# Minibinder design against an Actinomycetes ATP-binding protein

Target, an ATP-binding protein from Actinomycetes (possibly a single domain of it): MTRYRDRRGVKRLRLPAVLDSLDQVVAFVADIAHSSGLSGTRHRRLRLAVEEFVTNIVTHGFNGGAVDGELELLGGVEPDCVWLMLVDRGPPFDPNTISRPADLDMPLVQRRPGGLGLFLARNAADQIVYEHSGGCNCTTIVINRR

Starting minibinder, 91 residues: MKGLTEKERKEAIMKKQRKQNKHEIKRTKHEREYVEDQIREVLRKMERNGFDDEEDQKRLQELLKQRAYVAFMLQYWKIKLRIVTELMAEL

Modelled complex:
Amino acid sequence: MTRYRDRRGVKRLRLPAVLDSLDQVVAFVADIAHSSGLSGTRHRRLRLAVEEFVTNIVTHGFNGGAVDGELELLGGVEPDCVWLMLVDRGPPFDPNTISRPADLDMPLVQRRPGGLGLFLARNAADQIVYEHSGGCNCTTIVINRR
Amino acid sequence: MKGLTEKERKEAIMKKQRKQNKHEIKRTKHEREYVEDQIREVLRKMERNGFDDEEDQKRLQELLKQRAYVAFMLQYWKIKLRIVTELMAEL
């Protein structure tokens, strides 16, 4: 399978892995959607899928209000689809197997998202490709243009 | 007579998730109120007894950490509620 994620025309954004970054994520998705002529419905589906995954990444990085992690977004337009890739540095994540590590510092209010979040994202996107390489999780969300 | 379609199954799952997200928001708001009340109680105690008690200082720091986490989780659950609600509208 050939990947052209490094070719020209790919847009990039680096953000702190915090919930407050979602406004910039939404703006980045909107920019990609508008530059590709993606329909309003397909744009909303891309945005919602991306938001679901970003919140999962941020929740894994939260530790008592401190945030050290970064999130990188890449986006590109192909003839038949629009894609958006999320890159984070964390342990490998299996989208079909959800671990529930205990959070011992804040037991009453710390809840981890379940596997249902991934199910919702898969229903919004046409394809989701995951791989872990080079110490990074790379999740690519694909929306067909037609 | 037809059984559940894929669309109907997705809708049922999303309705369950929406209900759970609403429940988590309510629970988290109650936890926020509790933590805020505990902070006020510790501050009143420190105001009366002095701010140099190490146990009170430690308790306050723990409560401030809990407050930050509750605020994060409330924001998180509100976002998840919006997402599932918008996904249901797309069906």

The site on the target is mostly helical. It includes nonpolar residues such as Leu19, Leu48, Leu116, Phe119 and Leu120, the charged Arg44, Arg47, Glu51 and Glu52, and loops carrying Phe62, Leu104, Arg111 and Pro113. Every structure and binding outcome here is computed, not measured.

The starting binder cannot be placed reliably on the target. It is the first working design, meaning the best so far, on which each step builds and against which it is compared.

## p.Ile13Lys + p.Ile83Met + p.Glu90His

Ile13 lies in the binder's first helix, and Ile83 and Glu90 in its second; none has assignable contacts yet. The variant is predicted to be a looser binder than the working design and is dropped. Its placement is also uncertain, so no contact explains the loss.

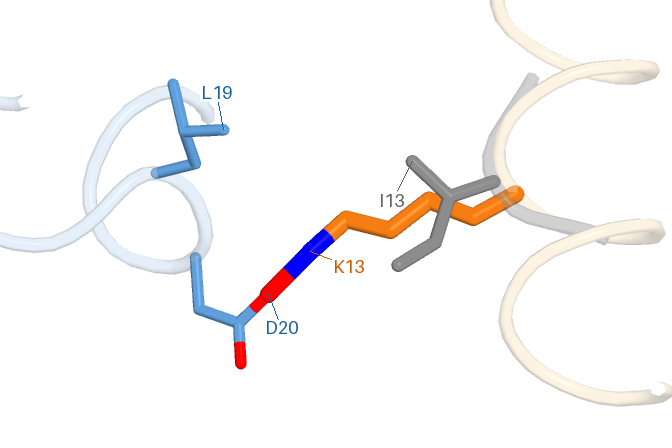
The p.Ile13Lys replacement near target Leu19 and Asp20, with the old side chain gray, the new one orange and target residues blue. Here and below, any dashes link polar atoms that lie close in one sampled model; some don't hold up in repeat predictions, and the text doesn't count them.

## p.Lys80Arg + p.Glu86Gln

Binder Lys80 and Glu86, both in the second helix, likewise have no known partners. These replacements undermine the predicted interaction and are not kept. One enlarges a positive side chain and the other removes a negative charge, but without a dependable pose the cause stays open.

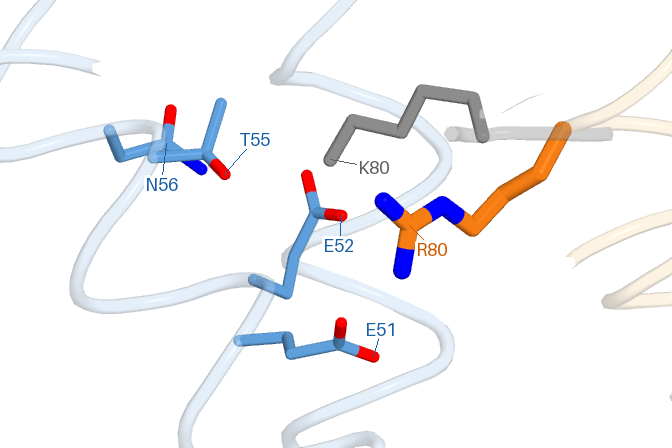
The p.Lys80Arg replacement with target Glu51, Glu52, Thr55 and Asn56.

## p.Met73Leu + p.Tyr76Val

Binder Met73 and Tyr76 sit a turn apart in the second helix, their contacts unknown. This variant's predicted binding is far stronger, and it becomes the working design.

A credible pose appears, with Val76 against target Leu19 and Thr55, while Leu73 makes no consistent contact. Removing the bulky tyrosine may let the helix settle onto the target, though the two replacements are not tested separately.

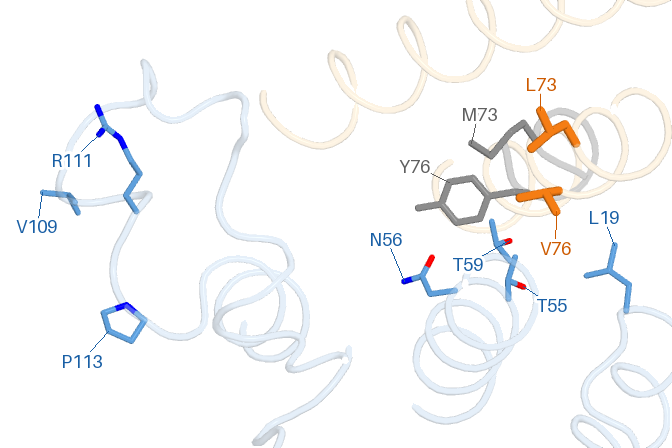
The p.Tyr76Val and p.Met73Leu replacements with target Leu19, Thr55, Thr59 and Pro113.

## p.Arg82Asp + p.Ile83Met

Binder Arg82 forms a salt bridge with target Glu51, close to the like-charged Arg47. Binder Ile83 rests on target Leu48, Glu51 and Glu52. Predicted binding after the replacements is far worse, and they are discarded.

No reliable pose remains. Aspartate would face Glu51 with a repelling charge, and flexible methionine may fill the isoleucine's place poorly.

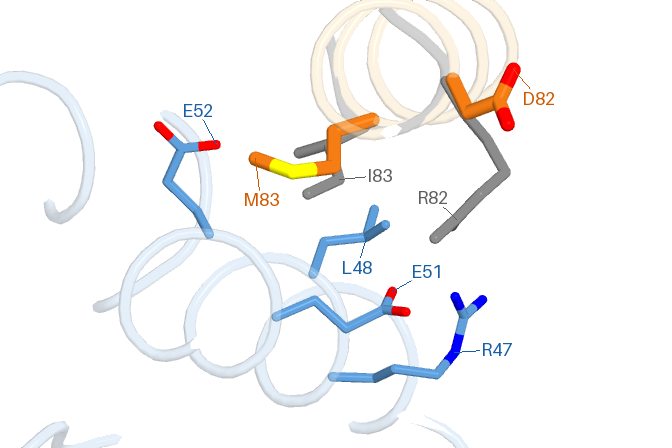
The p.Ile83Met and p.Arg82Asp replacements with target Arg47, Leu48, Glu51 and Glu52.

## p.Phe72Met + p.Arg82Met

Binder Phe72 occupies a largely nonpolar patch formed by target Leu19, Val58, Thr59 and Phe62, while Arg82 pairs with target Glu51. Computed affinity turns out much lower, so the working design stands.

The variant has no dependable placement. Methionine at 82 cannot form the salt bridge, a plausible cause, although the replacement at 72 may contribute.

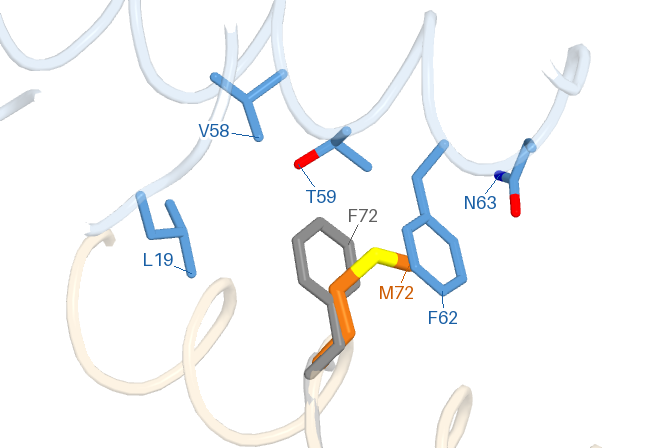
The p.Phe72Met replacement with target Leu19, Val58, Thr59 and Phe62.

## p.Gln66Met + p.Tyr69Trp

In the binder's second helix, Gln66 has no consistent partner, and Tyr69 lies against target Phe62 and Asn63. The resulting binder is predicted to be tighter and becomes the working design.

Trp69 keeps Phe62, reaches target Val109, Arg111 and Arg112, and hydrogen bonds to the Arg111 backbone. Met66 only grazes Val109. The larger ring, bridging two target loops, is the likelier contributor.

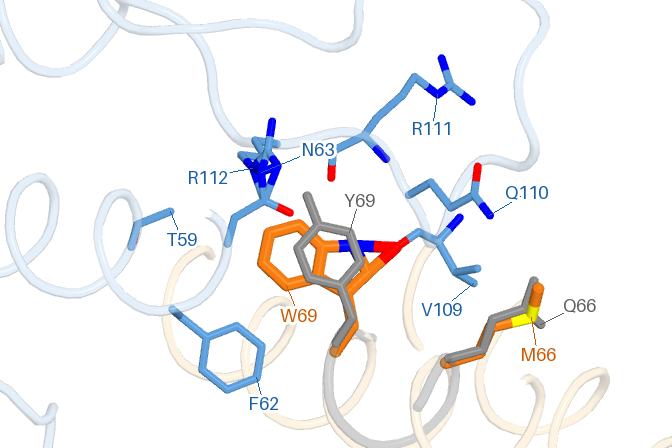
The p.Tyr69Trp and p.Gln66Met replacements with target Phe62, Asn63, Val109, Arg111 and Arg112.

## p.Arg27Pro + p.Glu31Asp

In the binder's first helix, Arg27 sits near the like-charged target Arg111, and Glu31 touches target Leu108. These replacements badly undermine the modelled interaction and are dropped.

The pose becomes uncertain. Proline lacks the backbone NH that a helix needs, and aspartate favors helices less than glutamate, so damage to the helix probably outweighs any relief of charge repulsion.

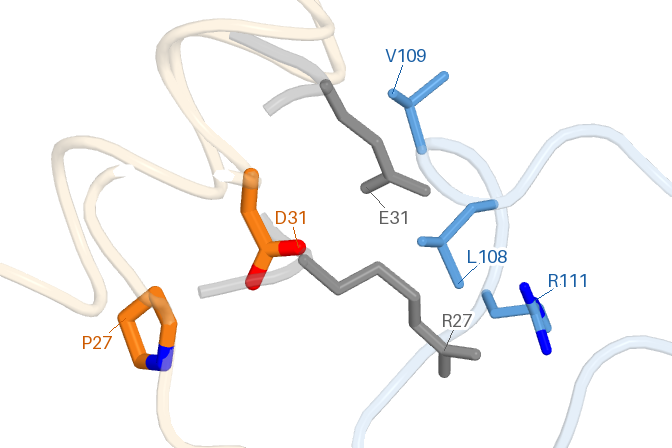
The p.Glu31Asp and p.Arg27Pro replacements with target Leu108, Val109 and Arg111.

## p.Lys10Arg + p.Glu31Gly

Binder Lys10, in the first helix, lies against target Asn123 and hydrogen bonds to it; Glu31 touches target Leu108. This variant's predicted binding is weaker, and it is not kept.

The binder adopts a different pose, with Arg10 lacking a stable partner and Gly31 brushing target Leu48 and Leu120. Losing the Asn123 bond or loosening the helix with glycine could each explain the shift.

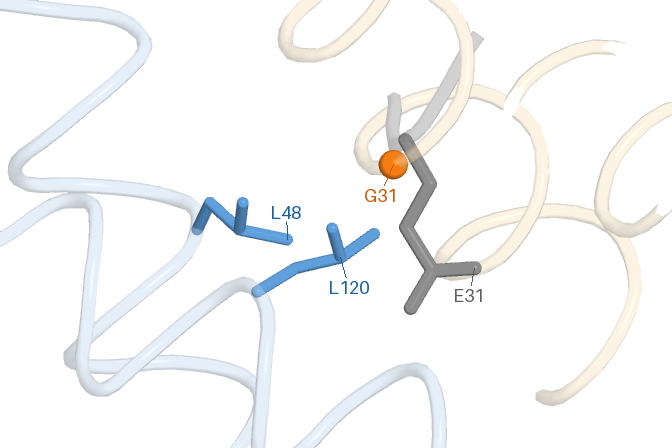
The p.Glu31Gly replacement with target Leu48 and Leu120.

## p.Phe72Leu + p.Val76Ile + p.Trp77Tyr

Binder Phe72 fills the patch of target Leu19, Val58, Thr59 and Phe62. Val76 meets target Leu19 and Thr55, and Trp77 covers target Pro113 and Leu116. Predicted binding afterwards is about on par with the working design, which is retained.

Leu72 loses Thr59 and Tyr77 loses Leu116, while Ile76 adds Thr59 and Pro113. Elsewhere, binder Glu24 pairs with target Arg111, and binder Ile79 and Lys80 engage target Thr55. Gains and losses appear to cancel.

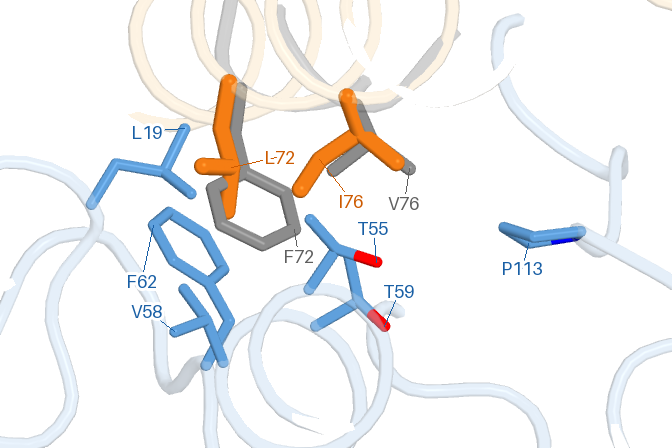
The p.Phe72Leu and p.Val76Ile replacements with target Leu19, Thr55, Val58, Thr59, Phe62 and Pro113.

## p.Ala68Thr + p.Leu87Met

Binder Ala68 lightly touches target Phe62, and Leu87 nestles against target Leu48 and Leu120. Expected affinity turns out essentially unchanged, and neither replacement is carried forward.

Thr68 skims target Phe62 and Gly64, and Met87 keeps both leucine contacts. Methionine's similar size and nonpolar character probably make it an even exchange here.

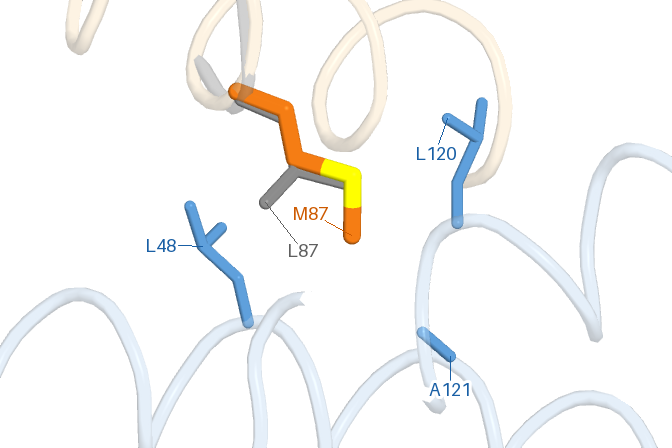
The p.Leu87Met replacement with target Leu48, Leu120 and Ala121.

## p.Ile83Val + p.Val84Tyr + p.Glu90Leu

Binder Ile83 contacts target Leu48, Glu51 and Glu52, Val84 touches target Leu120, and Glu90 forms salt bridges with target Arg44 and Arg45. The variant is modelled as a far looser binder and is discarded.

It cannot be placed reliably. Valine may underfill position 83, tyrosine may crowd Leu120, and leucine cannot pair with arginine; their shares cannot be separated.

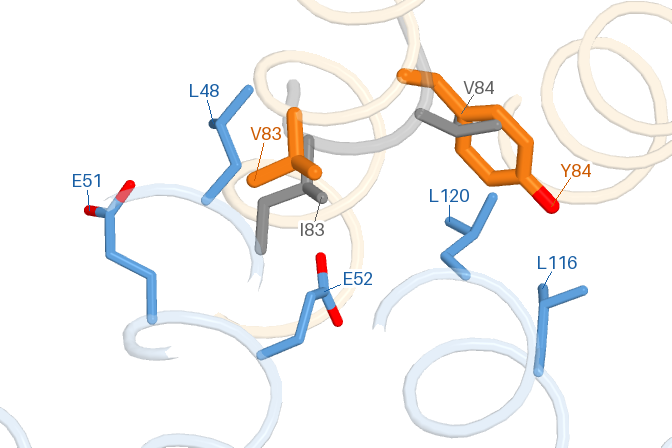
The p.Ile83Val and p.Val84Tyr replacements with target Leu48, Glu51, Glu52, Leu116 and Leu120.

## p.Trp69Phe + p.Ile79Leu + p.Ile83Asp

Binder Trp69 spans target Phe62, Val109, Arg111 and Arg112, bonding to the Arg111 backbone. Ile79 meets target Leu19 and Leu22, and Ile83 meets target Leu48, Glu51 and Glu52. The replacements severely undermine the predicted interaction and are dropped.

No trustworthy pose survives. Aspartate at 83 is a strong suspect, since it would put negative charge beside a leucine and two glutamates. Phenylalanine also cannot donate tryptophan's hydrogen bond.

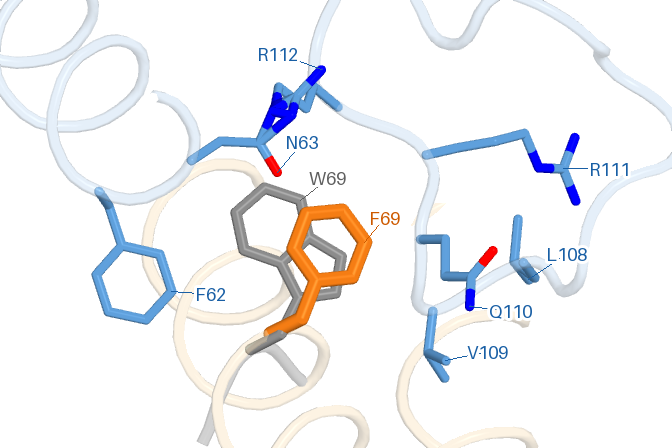
The p.Trp69Phe replacement with target Phe62, Val109, Arg111 and Arg112.

## p.Gln20Arg + p.Val70Ala + p.Arg82Lys

Binder Gln20 and Val70 have no consistent partners, while Arg82 pairs with target Glu51 near Arg47. This variant's computed binding is far weaker, and the working design stays.

Yet Lys82 keeps the salt bridge, Arg20 reaches target Leu104, and Ala70 meets target Leu108. Binder Arg27 also engages target Arg111 and the Leu104 backbone. These contacts do not explain the loss.

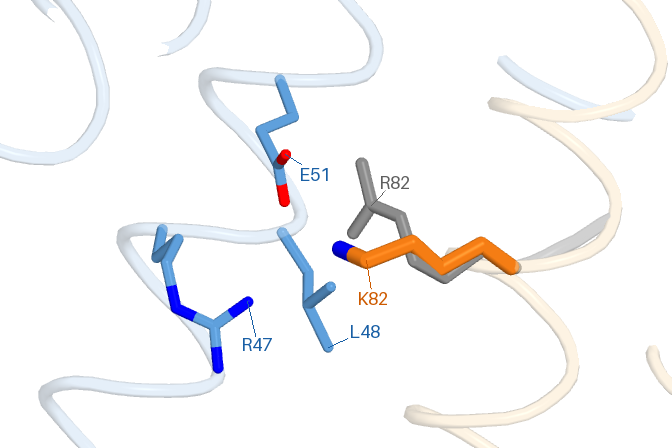
The p.Arg82Lys replacement with target Arg47, Leu48 and Glu51.

## p.Arg27Tyr + p.Phe72Lys

Binder Arg27 lies near target Arg111, and Phe72 sits among target Leu19, Val58, Thr59 and Phe62. Predicted binding after these replacements is much worse, and they are not kept.

The placement is no longer dependable. Burying lysine's charge in a nonpolar patch is the likely cost, though an effect of Tyr27 cannot be excluded.

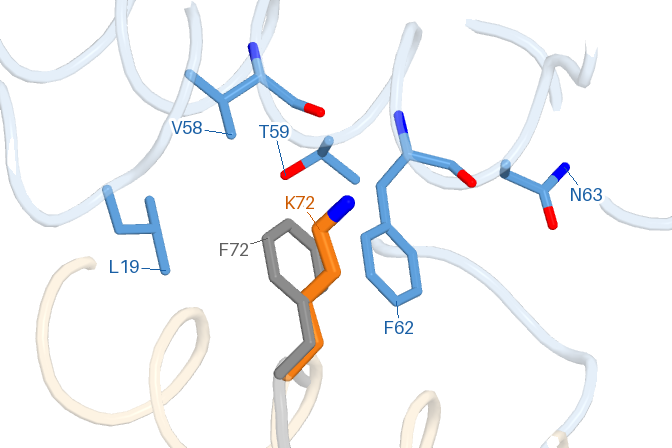
The p.Phe72Lys replacement with target Leu19, Val58, Thr59 and Phe62.

## p.Trp77Phe + p.Ile83His + p.Leu87Phe

Binder Trp77 covers target Pro113 and Leu116, Ile83 rests on target Leu48, Glu51 and Glu52, and Leu87 meets target Leu48 and Leu120. Modelled affinity turns out far lower, so the variant is dropped.

It has no reliable pose. Rings at 83 and 87 may fit badly where aliphatic side chains sit against the target's helices. Position 77 is less suspect, having already accepted tyrosine.

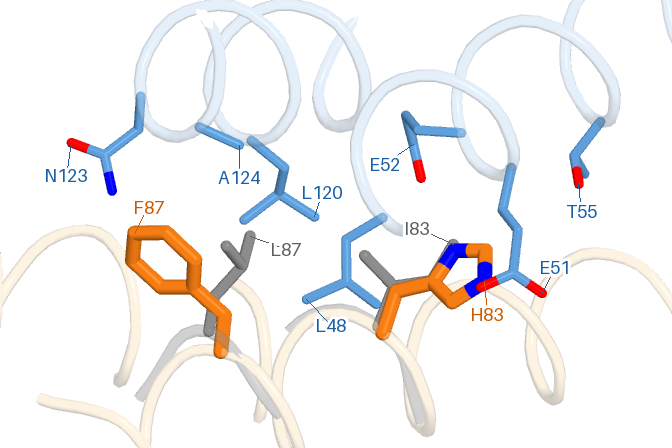
The p.Ile83His and p.Leu87Phe replacements with target Leu48, Glu51, Glu52 and Leu120.

## p.Asn21Phe + p.Lys65Trp + p.Lys80Gln

Binder Asn21 and Lys65 make no lasting contacts. Lys80 forms a salt bridge with target Glu52 and a hydrogen bond to target Asn56. The resulting binder is predicted to be tighter and becomes the working design.

Phe21 now meets target Leu116, Trp65 lies against target Phe62 and Val109, and Gln80 hydrogen bonds to Glu52. Binder Gln17 and Arg27 bond to the backbones of target Leu116 and Leu104 respectively. Covering more nonpolar surface plausibly outweighs the lost salt bridge, though no replacement is isolated.

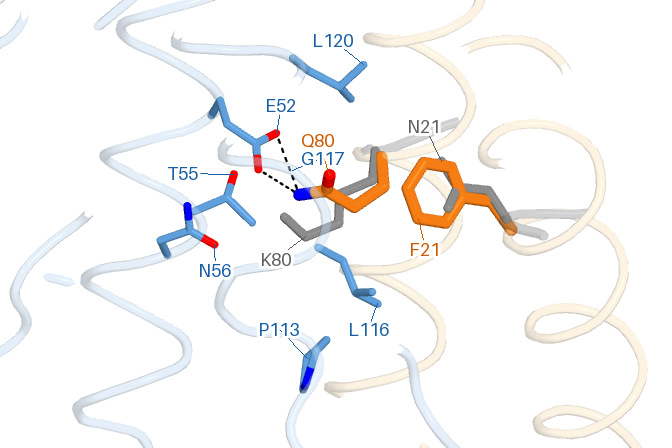
The p.Lys80Gln and p.Asn21Phe replacements with target Glu52, Asn56, Leu116 and Leu120.

## p.Lys10Arg + p.Leu87Gln

Binder Lys10 touches target Phe119 and hydrogen bonds to Asn123, while Leu87 contacts target Leu48, Leu120 and Ala124. The replacements undermine the computed interaction and are discarded.

The pose changes, leaving neither new residue a stable partner. Polar glutamine probably suits this hydrophobic spot poorly. However, both variants carrying Arg10 shift pose, so it may share the blame.

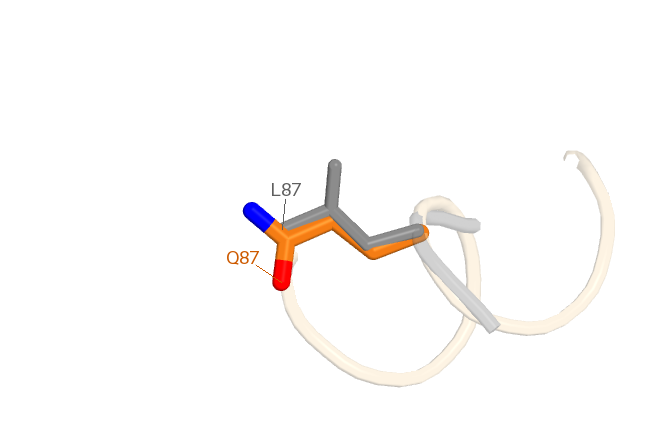
The p.Leu87Gln replacement, with no target residue near enough to be drawn.

## p.Met14Phe + p.Phe72Leu + p.Ala89Glu

Binder Met14 lies against target Phe119 and Asn123, Phe72 fills the patch of target Leu19, Val58, Thr59 and Phe62, and Ala89 has no regular partner. This variant's predicted binding is stronger, making it the working design.

Phe14 adds target Leu120, Leu72 preserves the patch contacts, and Glu89 forms a salt bridge with target Arg44. Binder Gln20 and Glu24 reach target Leu104, while Lys10 and Gln17 lose some packing. The added ring and charge pair are plausible contributors, since Leu72 also appeared in a neutral step.

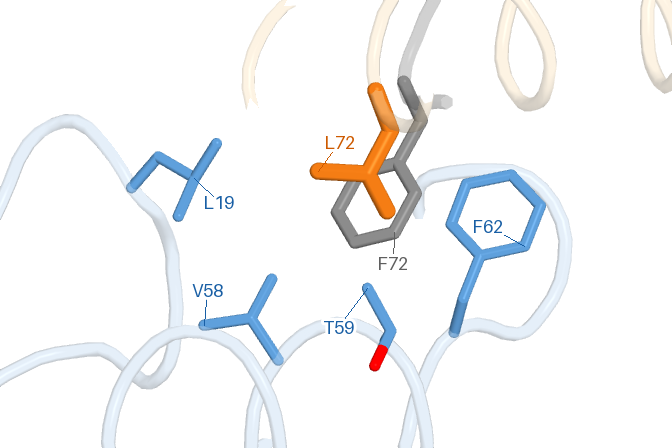
The p.Phe72Leu replacement with target Leu19, Val58, Thr59 and Phe62.

## p.Asn49Lys + p.Val70Ala

Binder Asn49, in the first helix, has no consistent target contact, and Val70 now touches target Leu108. Predicted binding afterwards is roughly on par with the working design, which is retained.

Lys49 finds no partner either, and Ala70 still reaches Leu108, suggesting that neither position depends much on its original side chain.

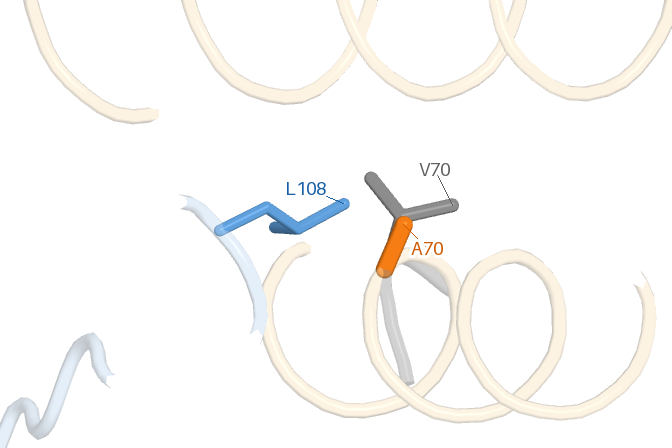
The p.Val70Ala replacement with target Leu108.

## The resulting design

The best design overall carries p.Met14Phe + p.Asn21Phe + p.Lys65Trp + p.Gln66Met + p.Tyr69Trp + p.Phe72Leu + p.Met73Leu + p.Tyr76Val + p.Lys80Gln + p.Ala89Glu. It is predicted to bind far better than the start, with a confidently modelled interface.

Its sequence: MKGLTEKERKEAIFKKQRKQFKHEIKRTKHEREYVEDQIREVLRKMERNGFDDEEDQKRLQELLWMRAWVALLLQVWKIQLRIVTELMEEL

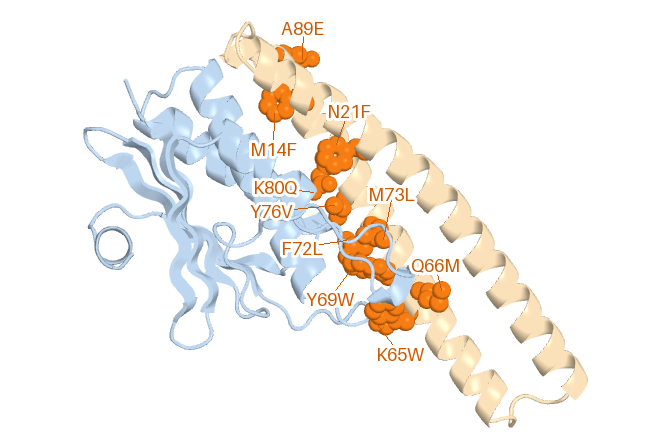
The whole final complex, with the target pale blue, the binder pale orange and side chains differing from the start shown as orange spheres.

## What this target wants from a binder

The predictions favor a largely nonpolar face along the binder's second helix. Tryptophans at 65 and 69 cover target Phe62 and reach Val109 and Leu108 respectively. Leucine or phenylalanine suits 72, beside target Leu19 and Val58; valine or isoleucine suits 76, against target Thr55; and an aromatic ring at 77 covers target Pro113. Near target Leu48 and Leu120, the predictions favor isoleucine at 83 and leucine or methionine at 87. Every variant altering Ile83 fares worse, though always alongside other replacements.

Polar residues complete this face: Gln80 bonds to target Glu52, Arg82 pairs with target Glu51, and glutamates at 86, 89 and 90 pair with target Arg44. On the binder's first helix, the favored arrangement has phenylalanines at 14 and 21 over target Leu116, Phe119 and Leu120, with Lys10 bonding to target Asn123.

The predictions disfavor charged or polar side chains at binder positions 72, 83 and 87, bulky rings at 76, 83, 84 and 87, replacing Arg82 or Lys10, and proline or glycine within the first helix. These cautions are inferences from combined replacements.